The target was a bacterial HTH arsR-type domain-containing protein, with the sequence: MQIRSDDRQTRDAEIAALAKALSHPARIRILRMLQAAPGCIGGEIVETIGLAQSTVSEHLRILKAAGVISGEIDGPRICYALTPAALAPLTDLISGLTPSPAGACCLPAAKDIA

The starting binder was a 77-residue minibinder, with the sequence: SDEDDEEFEEAFKELSEKFLKLAKENGYEEVTKKTAEDMAGQVMTFLNLTGEDTKKFIADDEKALAALKKYVAAMQQ

The two are predicted to dock like this:
């Protein structure tokens, strides 16, 4: 089954948006916190990260808008959790970035065998 | 971008001050500055509000007051 160019462009844009959401060290730290302690409350994230609350809130907004995290209301607070399935398009791209050894005319592998 | 980050921070401060003002006007003594900031961050994050969209939220006293009442009720549970 061949993928049409419109479907590929949409998938490429989705992958780019996911990568953009991950493109900040503080957002990586937030994701690691949620991996280690699912359901982290926003206030705990602010205290641990050591950034201003407005800055952390913007990072959480970006991650949530991209679908990388989810939020649930728990009384006066929102509990945040990972949505790992949302990263599948990016994970699939990264896992599939393996050059084809057959048919490549500019393959440099001959040096590595020596 | 840096400009988007600054716009977000300004909107966050304005929304925080709006909640604190509404709380004082409506007798919600339990709403501190920290509570108002917590509310502002949650609203902007959960509703995906940018700086421009937040200004629309701030201008709508009925929405802001409704959000405040909901939060205060949750605090008492």
């Amino acid at each position: 089954m061949q993928i049409r160019s419109d479907d590929r462009q949409t998938r490429d844009a989705e992958i780019a948006a996911l990568a953009k959401a991950l493109s900040h060290p503080a957002r990586i730290r937030i994701l690691r916190m949620l991996q280690a302690a699912p359901g982290c409350i926003g206030g705990e994230i602010v205290e641990t990260i050591g950034l201003a609350q407005s800055t952390v809130s913007e990072h959480l907004r970006i991650l949530k808008a991209a679908g990388v995290i989810s939020g649930e209301i728990d009384g006066p607070r929102i509990c945040y959790a990972l949505t790992p399935a949302a990263l599948a398009p990016l994970t699939d791209l990264i896992s599939g970035l393996t050059p084809s050894p057959a048919g490549a005319c500019c393959l440099p592998a001959a040096k590595d065998i020596a | 971008s840096d400009e988007d980050d600054e716009e977000f921070e300004e909107a966050f401060k304005e929304l925080s001050e709006k909640f604190l003002k509404l709380a004082k006007e409506n007798g919600y003594e339990e709403v501190t500055k920290k509570t108002a900031e917590d509310m502002a961050g949650q609203v902007m994050t959960f509703l995906n509000l940018t700086g421009e969209d937040t200004k629309k939220f701030i201008a709508d006293d009925e929405k802001a007051l409704a959000a405040l009442k909901k939060y205060v009720a949750a605090m008492q549970q």

The site on the target comprised a helical face (Q53, S54, S57, E58, L60, R61, K64 and A65), neighbouring strands (G71, I73, R77, I78 and Y80) and a loop (G75 and P76). None of the binders was made or assayed, and all structures and outcomes are computed. Each design was built on and compared with the baseline, meaning the best binder up to that point. The starting binder, which could not be placed on the target with confidence, served as the initial baseline.

Design 1 introduced F to M at position 12 and F to Y at position 46, and the result was a decline in predicted binding. The edits replaced an aromatic ring in binder helix 1 with a flexible chain and added a hydroxyl to a ring in helix 2. The binding mode was uncertain both before and after, so no contact could account for the decline.

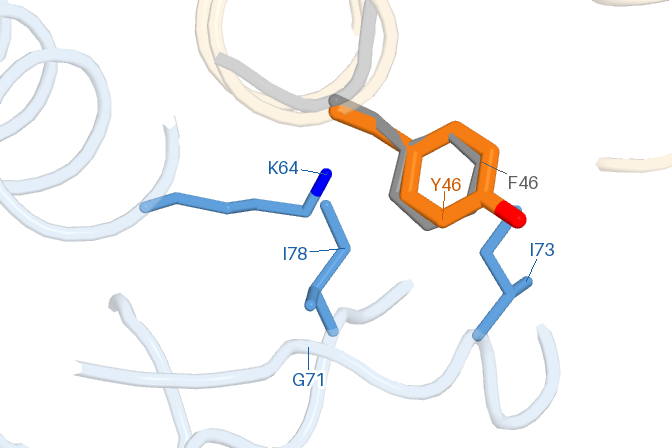
F to Y at binder position 46 is shown with target K64, G71, I73 and I78, with the old side chain gray, the new one orange and target residues blue, as in all close-ups. Dashes in these pictures mark polar contacts in a single prediction; the text counts only contacts that most of the models share.

Relative to the baseline, F to Y at position 12 alone, in design 2, weakened the predicted association with the target. The complex remained poorly defined. Since the only difference was a hydroxyl, this position may have preferred a wholly nonpolar ring.

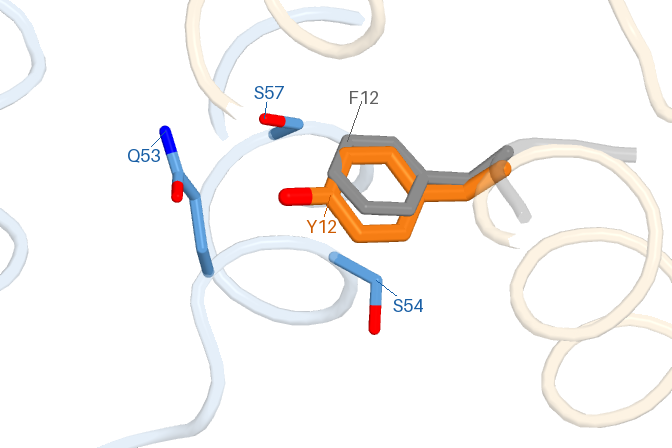
F to Y at binder position 12 is shown with target Q53, S54 and S57.

Design 3 combined F to L at position 8 with D to P at position 38, and modelled binding deteriorated. No reliable placement emerged. Leucine removed a ring from helix 1, while proline removed a charge from helix 2 and could have distorted it, as proline lacks the amide hydrogen used in helical hydrogen bonding. Either edit might have been responsible.

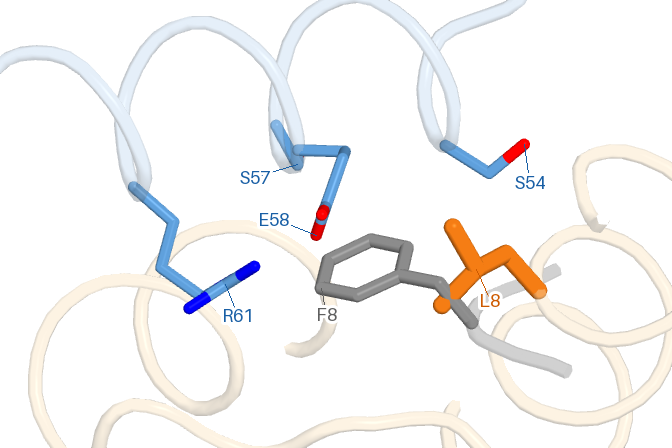
F to L at binder position 8 is shown with target S54, S57, E58 and R61.

Introducing F to M at position 46 and T to V at position 50, in design 4, brought a drop in expected binding. The first edit exchanged a rigid side chain for a flexible one in helix 2, and the second removed a hydroxyl from the following loop. With the binder's position still unsettled, there were no dependable contacts to explain the result.

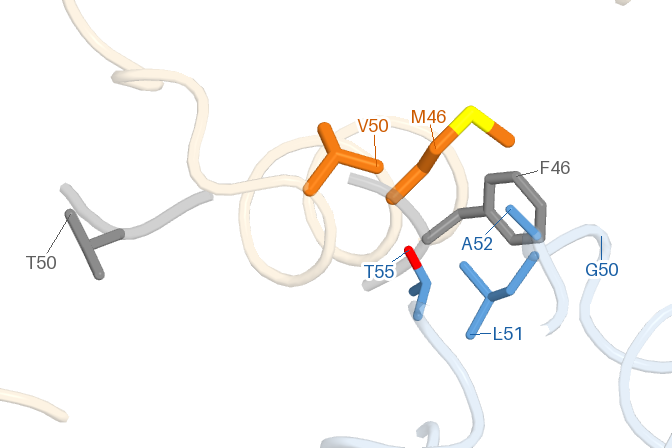
F to M at binder position 46 and T to V at position 50 are shown with target G50, L51, A52 and T55, with the old binder laid onto the new pose.

Compared with the baseline, D to L at position 4 and F to L at position 12, in design 5, weakened the computed association. Both edits placed leucine in helix 1, one at the expense of a charge and the other of a ring. The model again gave no trustworthy interface, and the starting binder remained the baseline.

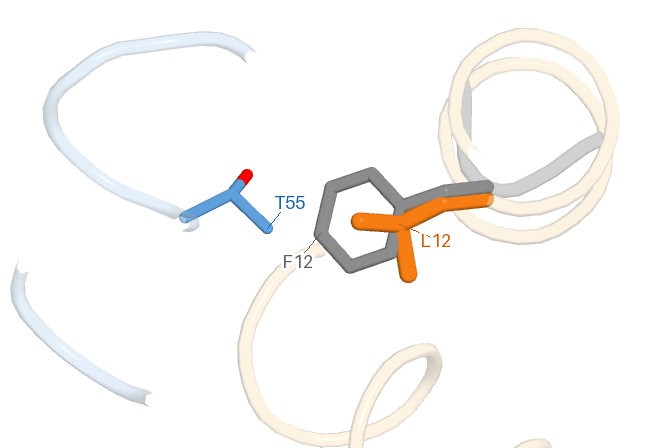
F to L at binder position 12 is shown with target T55, with the old binder laid onto the new pose.

Design 6 carried F to Y at position 8, and predicted binding improved. The binder now adopted a well-defined pose, in which its Y8 formed a hydrogen bond with target S57 and lay against S57 and E58. Tyrosine kept the flat packing surface of phenylalanine while adding a polar tip, which plausibly helped fix helix 1 on this polar part of the target. The edit was carried forward.

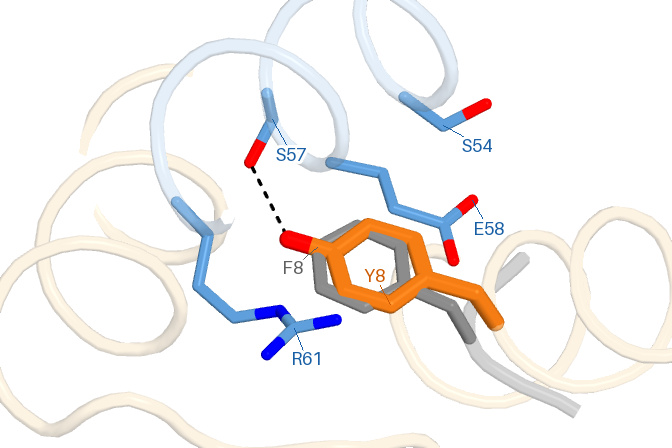
F to Y at binder position 8 is shown with target S54, S57, E58 and R61.

Design 7 introduced F to H at position 12 and Y to F at position 71, and the result was a steep decline in predicted binding. In the baseline, binder F12 had rested on target Q53 and S54, while binder Y71, in helix 4, had packed against target P76 and hydrogen-bonded to its backbone. After the edits, the pose was no longer reliable. Histidine offered a smaller, more polar ring, and phenylalanine had no hydroxyl to donate to P76, so either change could have loosened the interface.

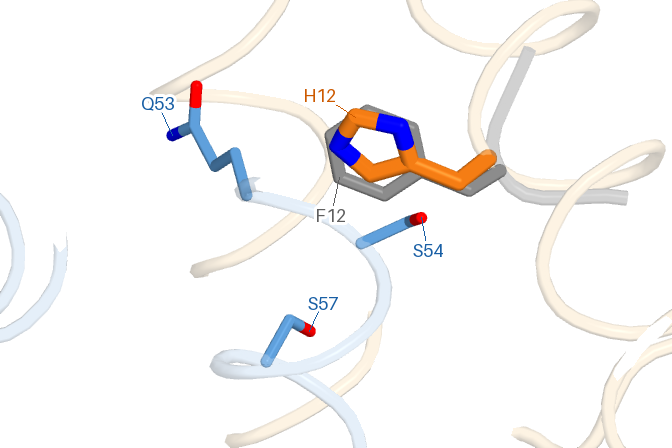
F to H at binder position 12 is shown with target Q53, S54 and S57.

Relative to the baseline, E to D at position 37 and T to V at position 45, in design 8, greatly strengthened the modelled association. Both lay in helix 2. Binder residue 37 only grazed target Q53, before and after. Binder T45 had hydrogen-bonded to target S57, including its backbone, and packed against L60, R61 and Y80. V45 gave up the hydrogen bonding and packed against S57, L60, R61 and Y80. Valine has nearly the shape of threonine, with a methyl in place of the hydroxyl, and may have better suited a patch formed by a leucine, an aromatic ring and the aliphatic stem of an arginine. The contacts pointed to position 45, although neither edit was tried alone. Both entered the baseline.

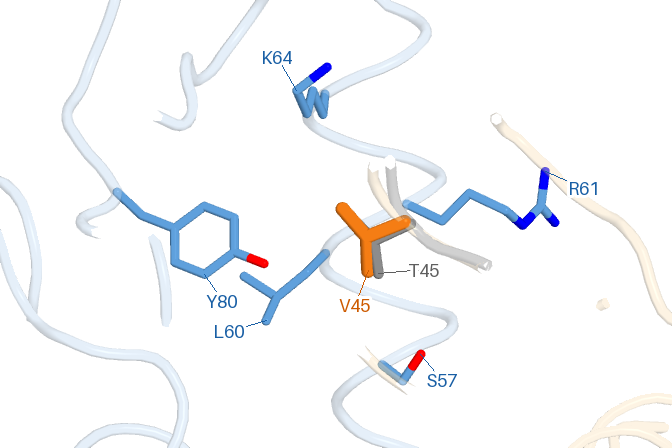
T to V at binder position 45 is shown with target S57, L60, R61, K64 and Y80.

Design 9 combined S to P at position 1 with V to Y at position 45, and computed binding deteriorated sharply. The binder lost its defined placement. Its S1, at the amino terminus, had made no persistent contact with the target, whereas V45 had been seated among target S57, L60, R61 and Y80. Crowding by the much larger tyrosine was therefore the likelier cause.

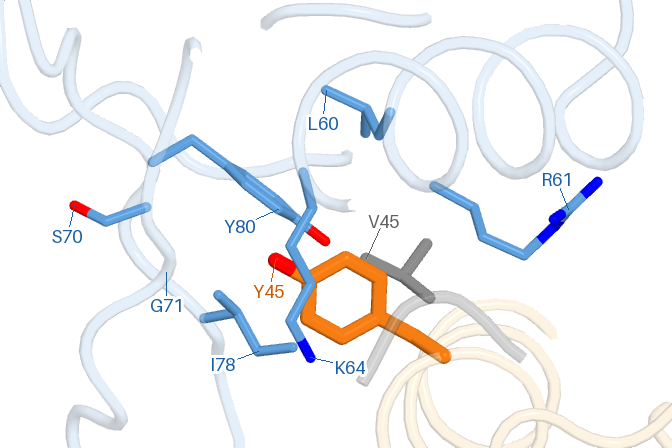
V to Y at binder position 45 is shown with target L60, R61, K64, S70, G71, I78 and Y80.

Introducing F to M at position 46 by itself, in design 10, gave an improvement in predicted binding. Binder F46 had packed against I73 and I78 on the target strands. M46 kept that packing and also reached target K64, and elsewhere binder E3 came to rest against target H24. A flexible nonpolar chain may have followed the surface between the strands and the helix better than a rigid ring. The same edit had been part of design 4, which fared worse, but there it accompanied another edit in a binder with no settled pose. M46 was retained.

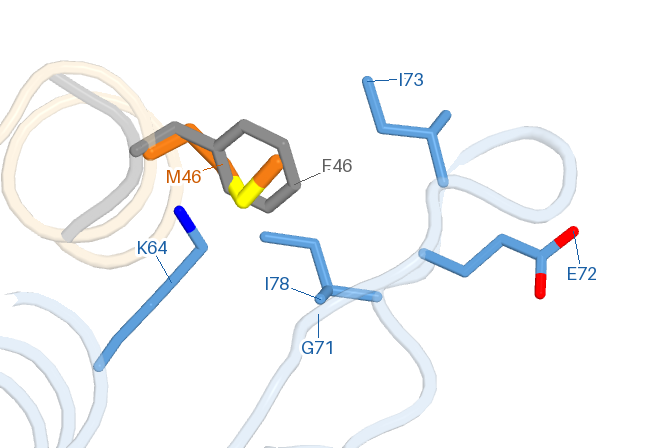
F to M at binder position 46 is shown with target K64, G71, E72, I73 and I78.

Against the baseline, E to K at position 25, in design 11, left the predicted association essentially unaltered. Neither side chain made lasting contact with the target from this position in helix 1, which was consistent with the charge reversal mattering little. The edit was not kept.

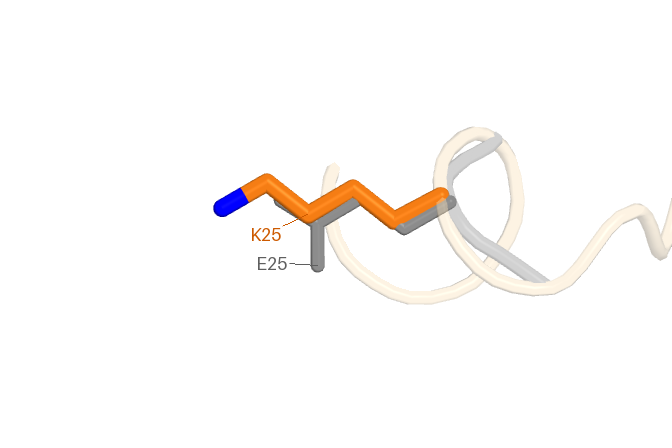
E to K at binder position 25 is shown, with no target residue near enough to be drawn.

Design 12 carried D to E at position 4 and E to A at position 7, and modelled binding improved. Binder D4 had made no regular contact with the target, and the longer E4 only brushed target E58. Position 7 stayed clear of the target throughout. Elsewhere, binder Y8 gained a hydrogen bond to the backbone of target S57, and binder E3 lost its contact with target H24. The edited residues' own contacts did not explain the gain. Glutamate and alanine are good helix formers, so the pair may have acted indirectly, by steadying the start of helix 1 near Y8. Both edits were carried forward.

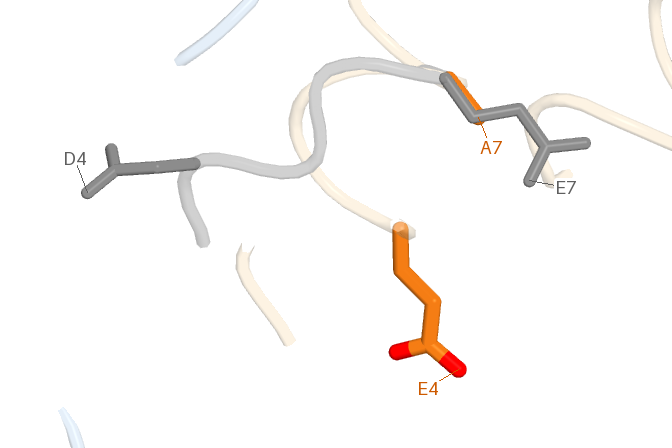
D to E at binder position 4 and E to A at position 7 are shown with the old binder laid onto the new pose and no target residue near enough to be drawn.

Design 13 introduced F to E at position 12 and V to Y at position 45, and the result was a large decline in expected binding. Binder F12 had covered target Q53 and S54, and binder V45 had packed against target S57, L60, R61 and Y80, but the edited binder could not be positioned reliably. Tyrosine at position 45 had now twice accompanied such a collapse, supporting a size limit there. Replacing the F12 ring with a charged side chain could also have contributed.

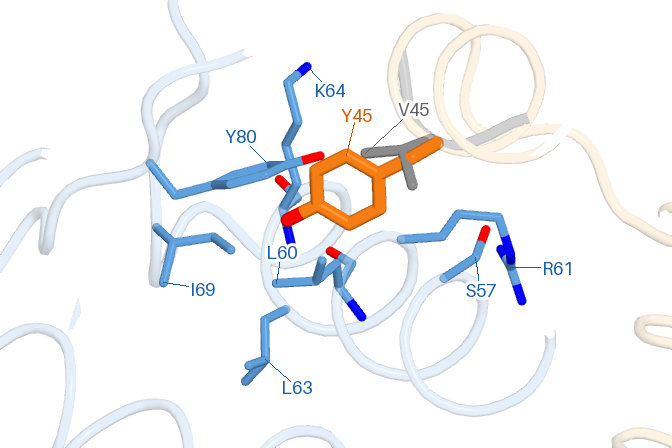
V to Y at binder position 45 is shown with target S57, L60, R61, L63, K64, I69 and Y80, with the variant laid onto the earlier design's pose.

Relative to the baseline, D to E at position 53 and Y to K at position 71, in design 14, did not appreciably alter the computed association. Binder residue 53, in helix 3, made no sustained target contact in either form. Binder K71, like Y71, packed against target P76 and hydrogen-bonded to its backbone, and binder F12 additionally touched target S57. Lysine and tyrosine can both donate a hydrogen bond from the end of a long side chain, which the phenylalanine of design 7 could not. This suggested that reach and a donor mattered more here than a ring. The baseline stayed as it was.

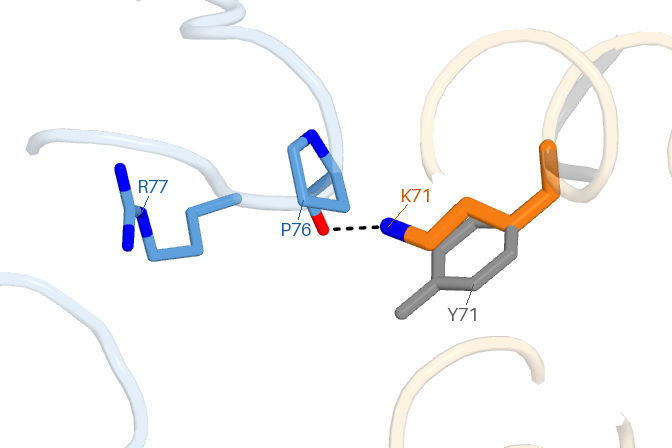
Y to K at binder position 71 is shown with target P76 and R77.

Design 15 combined E to L at position 9 with D to R at position 37, and predicted binding held about steady. Binder L9 packed against target S54, which E9 had only skimmed, and binder R37 hydrogen-bonded to target Q53, which D37 had scarcely reached. Binder D5 and F12 also gained packing against target E58 and S57, respectively. However, the backbone of binder G41 lost its hydrogen bond to target S57. The gains and the loss may have cancelled, or the added contacts may have been worth little. Neither edit was retained.

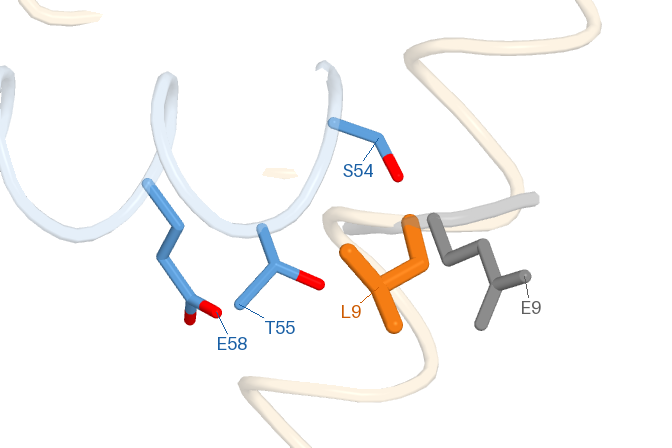
E to L at binder position 9 is shown with target S54, T55 and E58.

Introducing Q to M at position 42 and L to W at position 49, in design 16, produced a marked fall in predicted binding. Binder Q42, in helix 2, had hydrogen-bonded to the backbone of target P76 and packed against I78. M42 packed more widely, against P76, R77 and I78, but lost the hydrogen bond. Binder residue 49, in a loop, made only glancing contact with target R61 as either leucine or tryptophan. The changes at binder D5, F12 and G41 seen in design 15 recurred, but had come with no net cost there. Loss of the glutamine's polar contact was thus a plausible cause, although an effect of the bulky tryptophan could not be excluded.

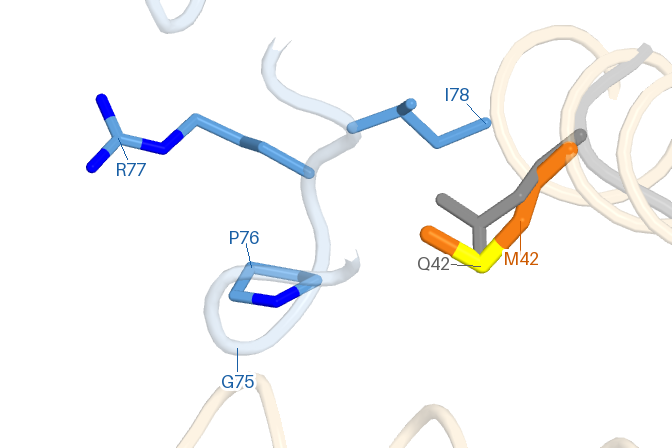
Q to M at binder position 42 is shown with target G75, P76, R77 and I78.

Compared with the baseline, A to I at position 64, in design 17, made little difference to the modelled association. This position in binder helix 4 had no stable contact with the target before or after, so the added nonpolar bulk apparently had nothing there to pack against. The edit was not kept.

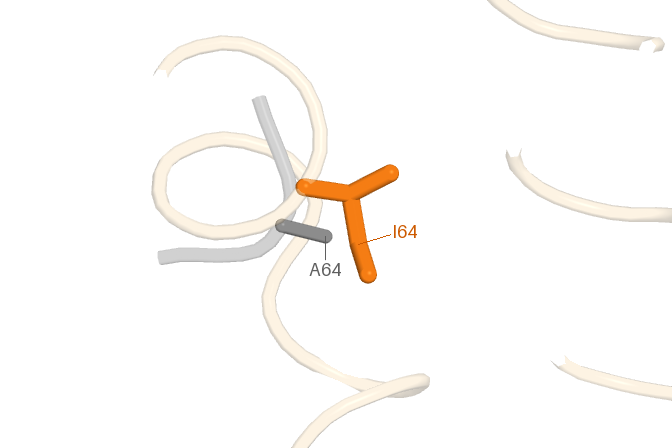
A to I at binder position 64 is shown, with no target residue near enough to be drawn.

The best binder overall was design 12, which had a confidently modelled interface and far better predicted binding than the starting binder. It carried D to E at position 4, E to A at position 7, F to Y at position 8, E to D at position 37, T to V at position 45 and F to M at position 46.

Its sequence was: SDEEDEAYEEAFKELSEKFLKLAKENGYEEVTKKTADDMAGQVMVMLNLTGEDTKKFIADDEKALAALKKYVAAMQQ

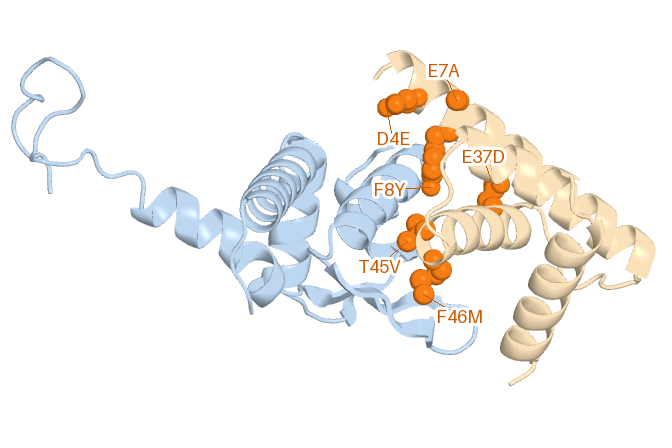
The whole final complex is shown with the target in pale blue, the binder in pale orange and the side chains that differ from the start as orange spheres.

Taken together, the predictions favored a binder with a compact nonpolar centre flanked by hydrogen bonds. In helix 2, they favored a small nonpolar side chain, valine, at position 45 against target S57, L60, R61 and Y80, and a flexible one, methionine, at position 46 against target K64, I73 and I78. In helix 1, they favored a ring with a hydroxyl at position 8, bonded to target S57, and phenylalanine at position 12 over target Q53 and S54. The backbone of target P76 appeared to call for hydrogen-bond donors, supplied by glutamine at binder position 42 and by tyrosine or lysine at position 71. The interface also included hydrogen bonds from binder D38 to target Q53, the binder G41 backbone to target S57 and binder N48 to target R61, as well as packing of binder A74 on target G75, none of which was probed in isolation. Binder D5 remained close to the like-charged target E58.

The predictions argued against a bulky residue at binder position 45, against replacing F12, and against removing the donors at positions 42 and 71, although most of that evidence came from paired edits. They gave little reason to edit positions 25, 53 or 64, which lay off the interface, or to add contacts at positions 9 and 37.